The target was a CoA-binding protein from Actinomycetes, possibly a single domain of it.

Target sequence: MIFSDPASVAVVGASDDPAKWGHWLARGALTGRDRRAVHLVNRGGGSVLSHPTVRSLSELAEAPELVVLAVPAAHVPAVVDEALAVGVRGFVGIPSGIDDRVIGRIREAGARLLGPNCLGVFDAATS

Starting nanobody (VHH), numbered sequentially along the chain: EVQLVESGGGLVQAGGSLRLSCVASGITDLSPPMAWYRQPPGNERDWVATIFFSDTAYADSVKGRFTVSRDNAKNTLYLQMNSLEPEDTATYYCWDQLRKIWGQGTLVTVSS

This is the structural model for those sequences.
């Protein structure tokens, strides 16, 4: 299942700042890197947790099975449009206030969006 | 409505221990990142520790002395503070990173 055992996951908004969600999601995702491909996305580039980042999802050779949206709600529409264009079908939305039209575009593409209750893939004990 | 209520603060001698509690109400899942911060008198609020599932991290100044943990059945976050020093004197706050909610704080005073 793409939400419980994806073959690949991308954390959009990965960060070294422990006050940010993207930090903790990146830590959790990286603990599972023996079991799945892990991509960290940061518009600023460079590395996060000593792991290379890409600046956008379009830089990836293949669409991740799961994309985690750890960015402010205002940035979600552009990230979702990019992700759908490369063929992403599963999203976890971290911020509140994601525009209903964006949710509609996800549904129309045959993709699914889950809320932040679905973070089990980032659990270090099980990933 | 989500509320965080800290307790367990007080006066303690240097070298002593305290355990702080943060009881969450209106939250059914504590798996998102939860953190402790502290604000020393006259200073800004500083990060102390975060827990996310079983993963934890600590500020350098408290590593080896403080342990963050949680009890999901009680919706409670804990901070075990050992080998306390006068510079640990601060108001300690619980932080819900998902909802961006602070608790009211609990004062810890460490006397020499």
């Amino acid at each position: 299942m793409i939400f419980s055992d994806p073959a690949s996951v991308a954390v959009v908004g990965a960060s070294d700042d422990p006050a940010k969600w993207g930090h903790w999601l990146a830590r959790g995702a990286l603990t599972g890197r023996d079991r799945r491909a892990v991509h960290l996305v940061n518009r600023g580039g460079g590395s996060v947790l000593s792991h290379p980042t890409v600046r956008s999802l379009s830089e990836l050779a293949e669409a991740p099975e799961l994309v985690v949206l750890a960015v402010p709600a205002a940035h979600v529409p552009a990230v979702v449009d990019e992700a759908l264009a490369v063929g992403v079908r599963g999203f976890v939305g971290i911020p509140s206030g994601i525009d209903d039209r964006v949710i509609g575009r996800i549904r129309e593409a045959g993709a699914r969006l889950l809320g932040p209750n679905c973070l089990g893939v980032f659990d270090a004990a099980t990933s | 409505e989500v509320q965080l209520v800290e307790s367990g603060g007080g006066l303690v001698q240097a070298g002593g221990s305290l355990r702080l509690s943060c009881v969450a109400s209106g939250i059914t899942d504590l798996s998102p990142p939860m953190a402790w911060y502290r604000q020393p008198p006259g200073n800004e609020r500083d990060w102390v520790a975060t827990i996310f599932f079983s993963d934890t991290a600590y500020a350098d100044s408290v590593k080896g002395r403080f342990t963050v943990s949680r009890d999901n059945a009680k919706n409670t976050l804990y901070l075990q503070m050992n080998s306390l020093e006068p510079e640990d004197t601060a108001t300690y706050y619980c932080w819900d990173q998902l909802r961006k909610i602070w608790g009211q704080g609990t004062l810890v005073t460490v006397s020499s």

All structures and changes in binding described here were computed, and none was measured.

The first mutant carried D29Y in CDR1, where Asp29 only grazed the target's Asn117. Predicted binding was much weaker, and the starting design remained the template. No reliable pose emerged, and the marginal contact of the aspartate did not explain so large an effect.

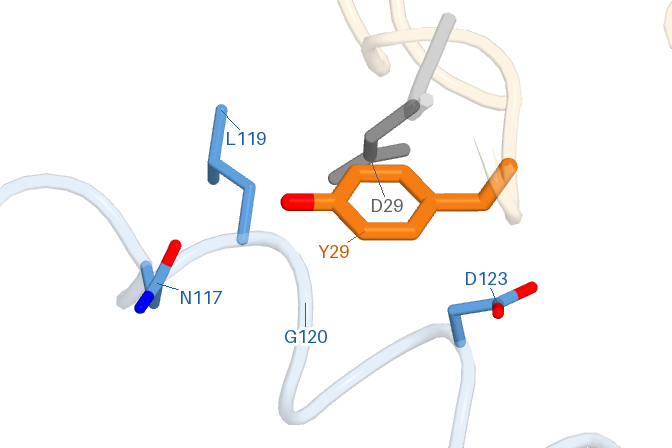
D29Y near target Asn117, Leu119, Gly120 and Asp123, with the old side chain in gray, the new one in orange and target residues in blue. In every panel, a dashed line is a polar contact in that particular model; the text counts only contacts that most of the models share.

The next mutant combined P33F in CDR1, F53L in CDR2 and Q97G in CDR3. Pro33 had rested on target Trp21 and Trp24, and Phe53 on target Leu119, Phe122 and Asp123. Gln97 had hydrogen-bonded to the backbone of target Ala19 and met target Trp21 through both packing and its own backbone hydrogen bond. This mutant was predicted to bind much more tightly and became the template. Phe33 reached target Ala19 and Lys20 as well as both tryptophans, Leu53 retained target Leu119 and Asp123, and Gly97 kept only the backbone bond. Binder Trp47 gained target Trp24, while binder Phe52 exchanged target Phe122 for Trp21. Fuller aromatic packing around the tryptophans may have helped, although this mutant did not separate the three edits.

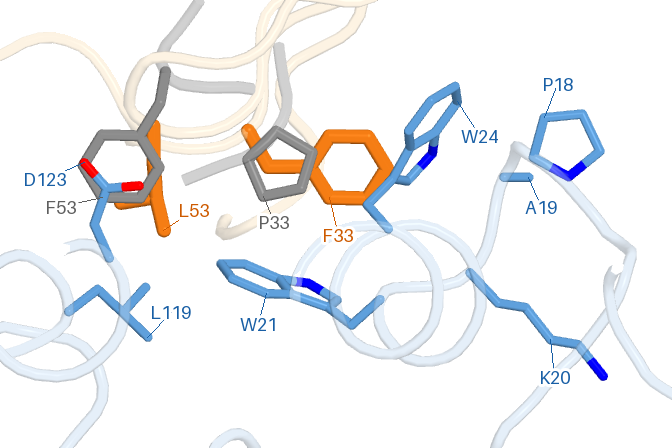
P33F and F53L among target residues including Trp21, Trp24, Leu119 and Asp123.

L98F enlarged a CDR3 leucine that lay against target Trp21. The edit was predicted to weaken binding and was dropped. Phe98 still touched that tryptophan, but binder Leu53 lost target Leu119, suggesting that the larger ring disturbed the fit elsewhere without finding a new partner.

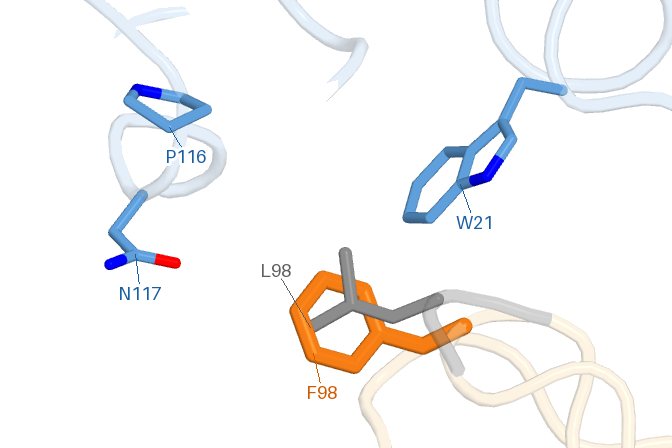
L98F beside target Trp21, Pro116 and Asn117.

G97R put a long, positive side chain on the glycine whose backbone bonded to target Trp21. Predicted binding was far weaker than for the template. The complex could not be modelled with confidence, perhaps because arginine found too little room beside the tryptophan.

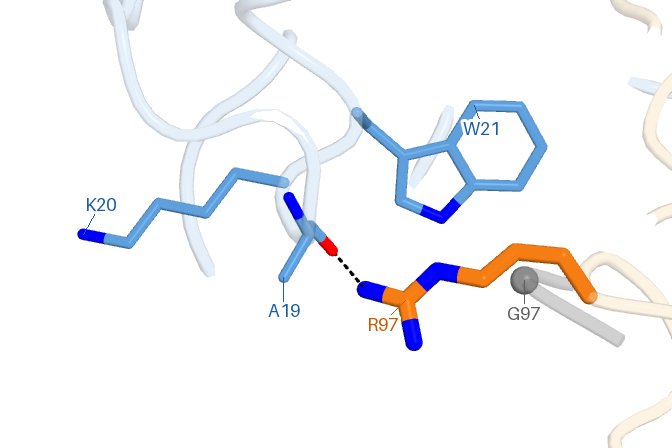
G97R with target Ala19, Lys20 and Trp21.

T50S and S54M in CDR2 were tried with G97L. Thr50 had contacted target Trp24, Ser54 had hydrogen-bonded to target Asp123, and Gly97 had made the backbone bond to target Trp21. Together, the edits were predicted to weaken binding greatly, and none was kept. With no dependable pose, lost packing, a lost hydroxyl and crowding at binder position 97 all remained possible causes.

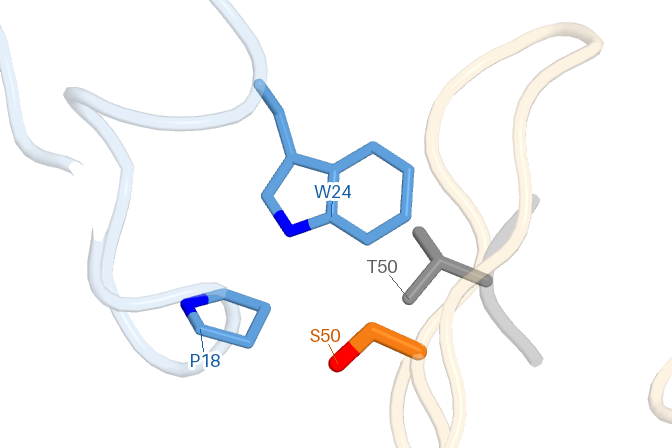
T50S next to target Pro18 and Trp24.

Another mutant joined F52E, S54N and L98I. In CDR2, Phe52 had lain against target Trp21, Trp24 and Leu25, and Ser54 had bonded to target Asp123; in CDR3, Leu98 had touched target Trp21. The mutant was predicted to bind much more weakly and was discarded. It had no well-defined pose. A carboxylate facing hydrophobic residues was a plausible cause, though the other edits may have contributed.

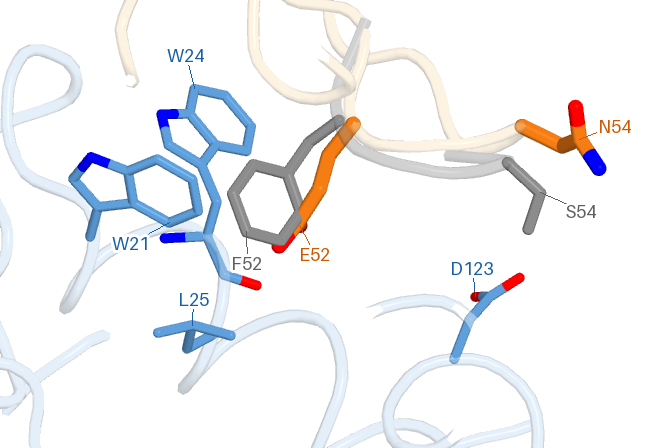
F52E and S54N, overlaid on the template's pose, with target Trp21, Trp24, Leu25 and Asp123.

D55E lengthened the CDR2 aspartate that formed a salt bridge with target Arg27. Predicted binding was weaker, so the aspartate stayed. Glu55 preserved the bridge and added packing against target Trp24, leaving the result unexplained by the contacts.

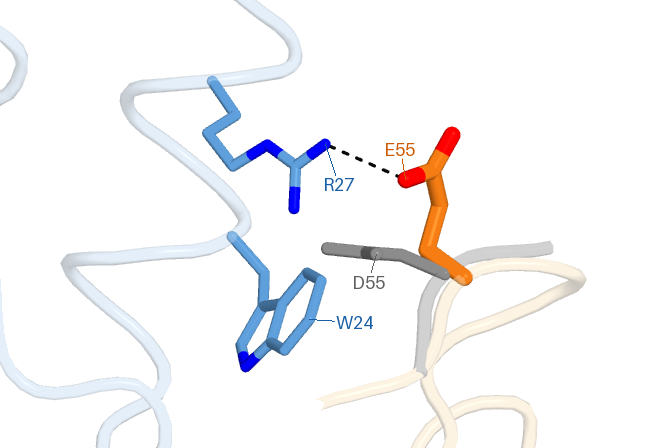
D55E near target Trp24 and Arg27, with the template overlaid on the mutant's pose.

G97D introduced a short acidic side chain at the site of the backbone bond to target Trp21. It was predicted to weaken binding sharply and was not retained. Asp97 packed against the tryptophan and hydrogen-bonded to it, but the backbone bond was gone. Contacts also rearranged elsewhere, with binder Trp47 moving from target Trp24 to Ala19. The new interactions apparently could not replace the close backbone approach that glycine allowed.

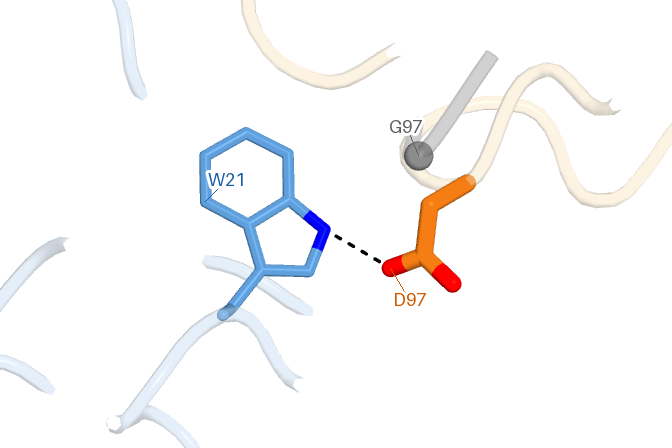
G97D beside target Trp21.

F52L removed the aromatic ring that met target Trp21, Trp24 and Leu25. The mutant was predicted to bind far more weakly than the template and could not be placed reliably. Because leucine is also hydrophobic, the size or flat face of phenylalanine probably mattered.

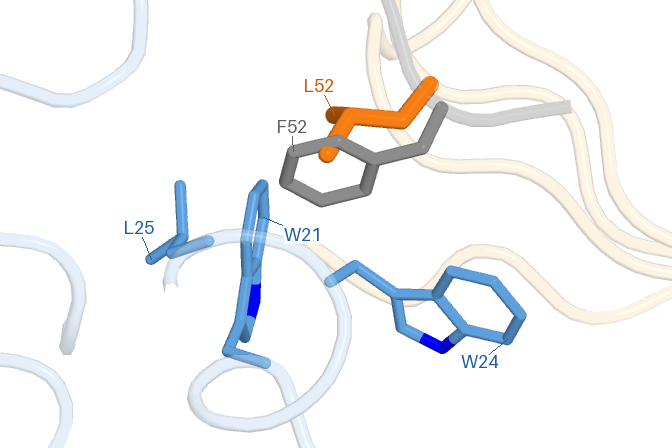
F52L with target Trp21, Trp24 and Leu25.

L30R changed a CDR1 leucine that had no persistent contact with the target. Predicted binding was stronger, and this mutant became the template. Arg30 made no lasting contact either, but the pose shifted. Binder Trp47, Thr50 and Asp55 gained contacts with target Ala19, the Pro18 backbone and Trp24, respectively, while binder Trp47, Phe52 and Leu53 lost target Trp24, Leu25 and Leu119. The benefit was presumably indirect, and this mixed exchange did not identify its source.

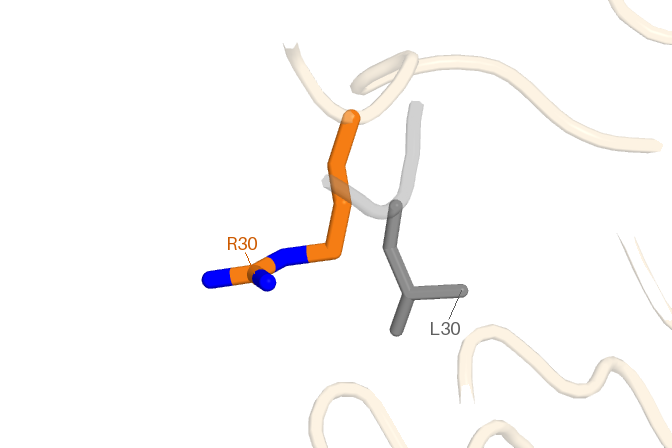
L30R, with no target residue close enough to be drawn.

F52H, G97Y and K100N were then combined. In this template, Phe52 touched target Trp21, Trp24 and Phe122, Gly97 bonded to target Trp21, and Lys100 in CDR3 brushed target Ser96. Predicted binding was much weaker, and the edits were dropped. No trustworthy pose was found. A more polar ring at binder position 52 and bulk at 97 could each have been responsible.

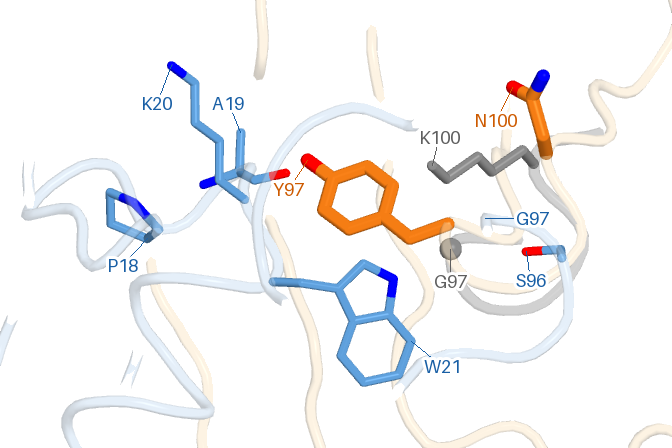
G97Y and K100N, overlaid on the template's pose, with target Pro18 through Trp21 and the target's own Ser96 and Gly97.

G97Q restored the starting glutamine in place of the glycine bonded to target Trp21. The reversion was predicted to weaken binding, so glycine stayed. Gln97 leaned on the tryptophan without the backbone bond, and binder Pro32 gained target Leu119. This single edit suggested that glycine was useful in itself, probably by permitting that bond in the current setting.

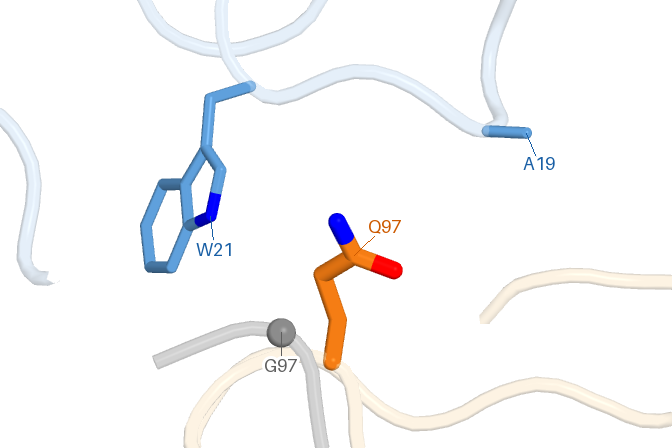
G97Q near target Ala19 and Trp21.

A further mutant carried D55T and A57G in CDR2 with R99N in CDR3. Asp55 had packed against target Trp24 and Arg27, forming a salt bridge with the latter. Ala57 had touched target Pro18 and Trp24, and Arg99 had no stable partner. The mutant was predicted to bind more tightly and became the template. Thr55 kept only target Trp24, Gly57 skimmed the surface, and Asn99 remained unengaged. In a shifted pose, binder Trp47, Phe52 and Leu53 gained target Trp24, Leu25 and Asp123, respectively. This repacking may have outweighed the lost contacts, but no single edit could be credited.

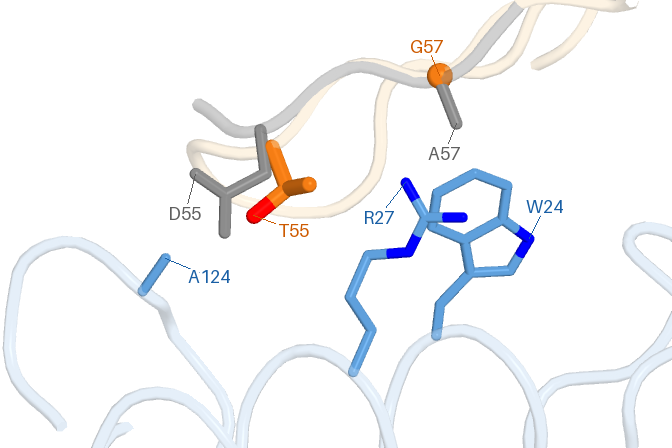
D55T and A57G near target Trp24, Arg27 and Ala124, with the template overlaid on the mutant's pose.

P32V, F33V and S54Y came next. Pro32 had touched target Trp21, Phe33 had covered target Ala19, Lys20 and both tryptophans, and Ser54 had bonded to target Asp123 through backbone and side chain. The combination was predicted to weaken binding severely and was set aside. Its pose was uncertain, but losing the aromatic cover, the serine's bond or both may have been costly.

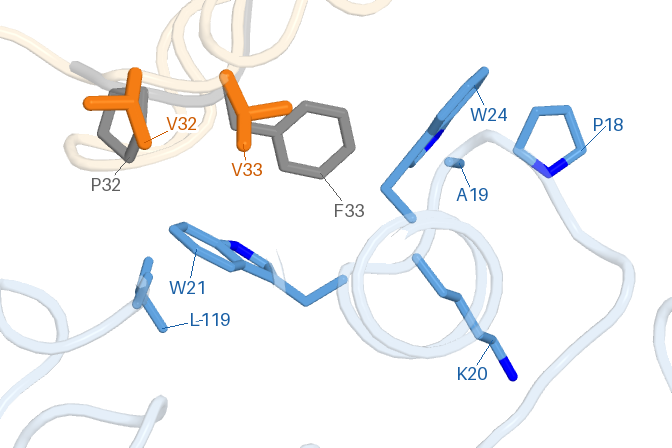
P32V and F33V, overlaid on the template's pose, with target Pro18 through Trp21, Trp24 and Leu119.

F52M substituted a flexible chain for the ring lying against target Trp21, Trp24 and Leu25. Predicted binding was far weaker, and phenylalanine was retained. Met52 reached the same residues, and binder Trp95 and Leu98 gained contacts, but binder Gly97 lost its backbone bond. As with leucine, hydrophobicity alone seemed insufficient.

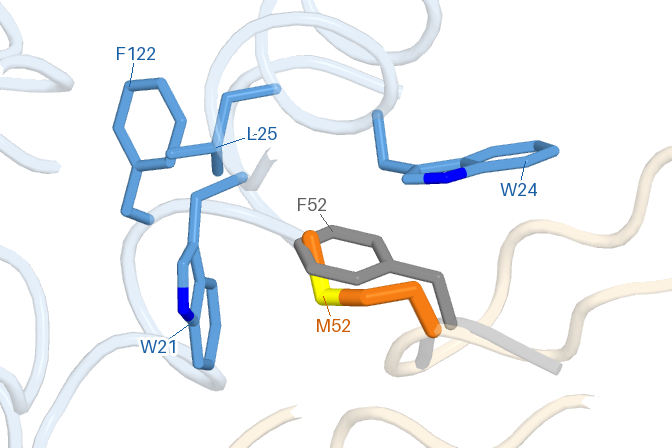
F52M among target Trp21, Trp24, Leu25 and Phe122.

T55D returned aspartate to a position where threonine touched only target Trp24. The edit was predicted to strengthen binding and entered the template. Asp55 packed against target Trp24 and Ala124 and recovered the salt bridge to target Arg27, which also bonded to the backbone of binder Thr56. A short acid evidently suited this site, implying that the earlier gain had come from A57G, R99N or both.

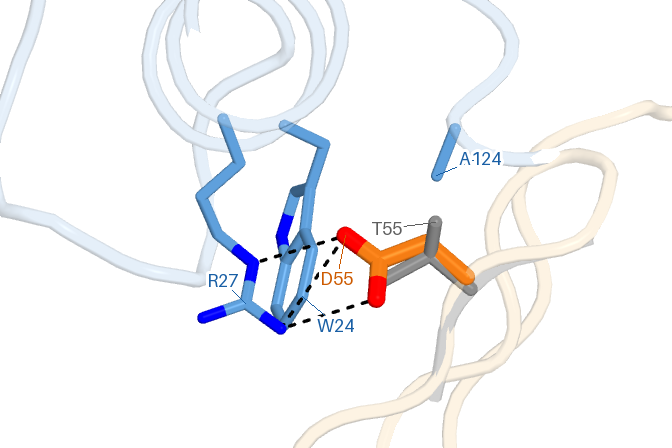
T55D with target Trp24, Arg27 and Ala124.

F33W was combined with T56Y and G57F. Phe33 had spanned target Ala19, Lys20, Trp21 and Trp24, the Thr56 backbone had bonded to target Arg27, and Gly57 had scarcely reached target Trp24 and Arg27. The mutant was predicted to bind much more weakly and was not kept. Trp33 held the same partners and Phe57 pressed on target Trp24 and Arg27, but the pose shifted, binder Tyr56 disengaged and binder Asp55 lost its salt bridge. The added bulk may have displaced CDR2.

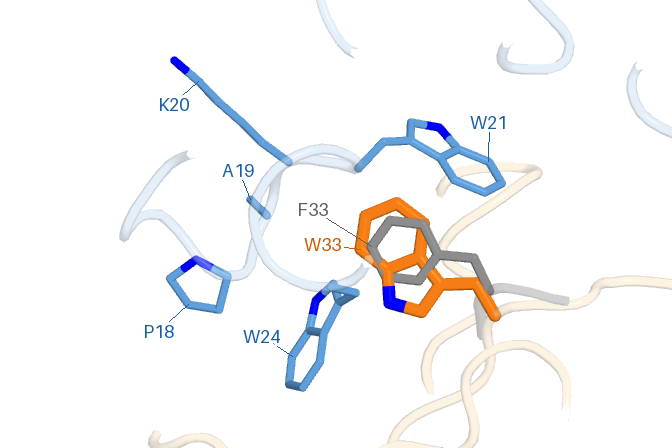
F33W beside target Pro18, Ala19, Lys20, Trp21 and Trp24.

The best design overall was the template obtained with T55D, which differed from the start by L30R, P33F, F53L, A57G, Q97G and R99N. It was predicted to bind much more tightly than the starting nanobody, through a confidently modelled interface.

Final sequence: EVQLVESGGGLVQAGGSLRLSCVASGITDRSPFMAWYRQPPGNERDWVATIFLSDTGYADSVKGRFTVSRDNAKNTLYLQMNSLEPEDTATYYCWDGLNKIWGQGTLVTVSS

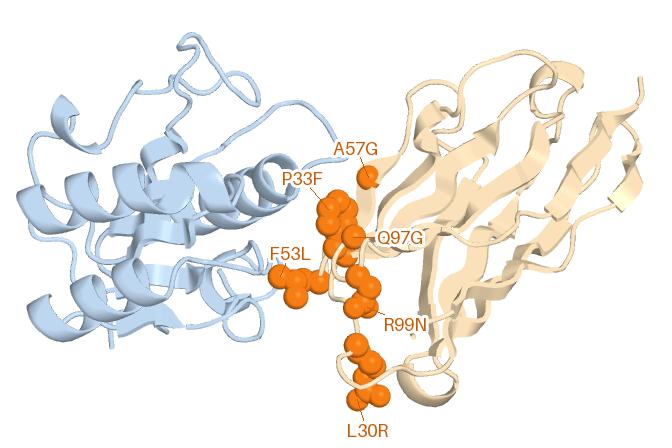
The final complex, with the target in pale blue, the binder in pale orange and side chains that differ from the start as orange spheres.

The predictions favored a binder that surrounded target Trp21 and Trp24 with aromatic side chains: Phe33, Phe52 and framework Trp47, supported by Pro32, Thr50 and Leu98. Single edits made the clearest case for phenylalanine at binder position 52, glycine at 97 for its backbone bond to target Trp21, and aspartate rather than glutamate or threonine at 55, opposite target Arg27. Binder Leu53 and the small, polar Ser54 engaged the patch around target Leu119 and Asp123. Arginine at binder position 30 was favored without a steady contact, whereas the binder's Phe33, Leu53, Gly57 and Asn99 were supported only in combination. The predictions argued against aliphatic replacements at binder position 52, every side chain tried at 97, phenylalanine at 98, tyrosine at 29 and, less certainly, added bulk at 33, 56 and 57.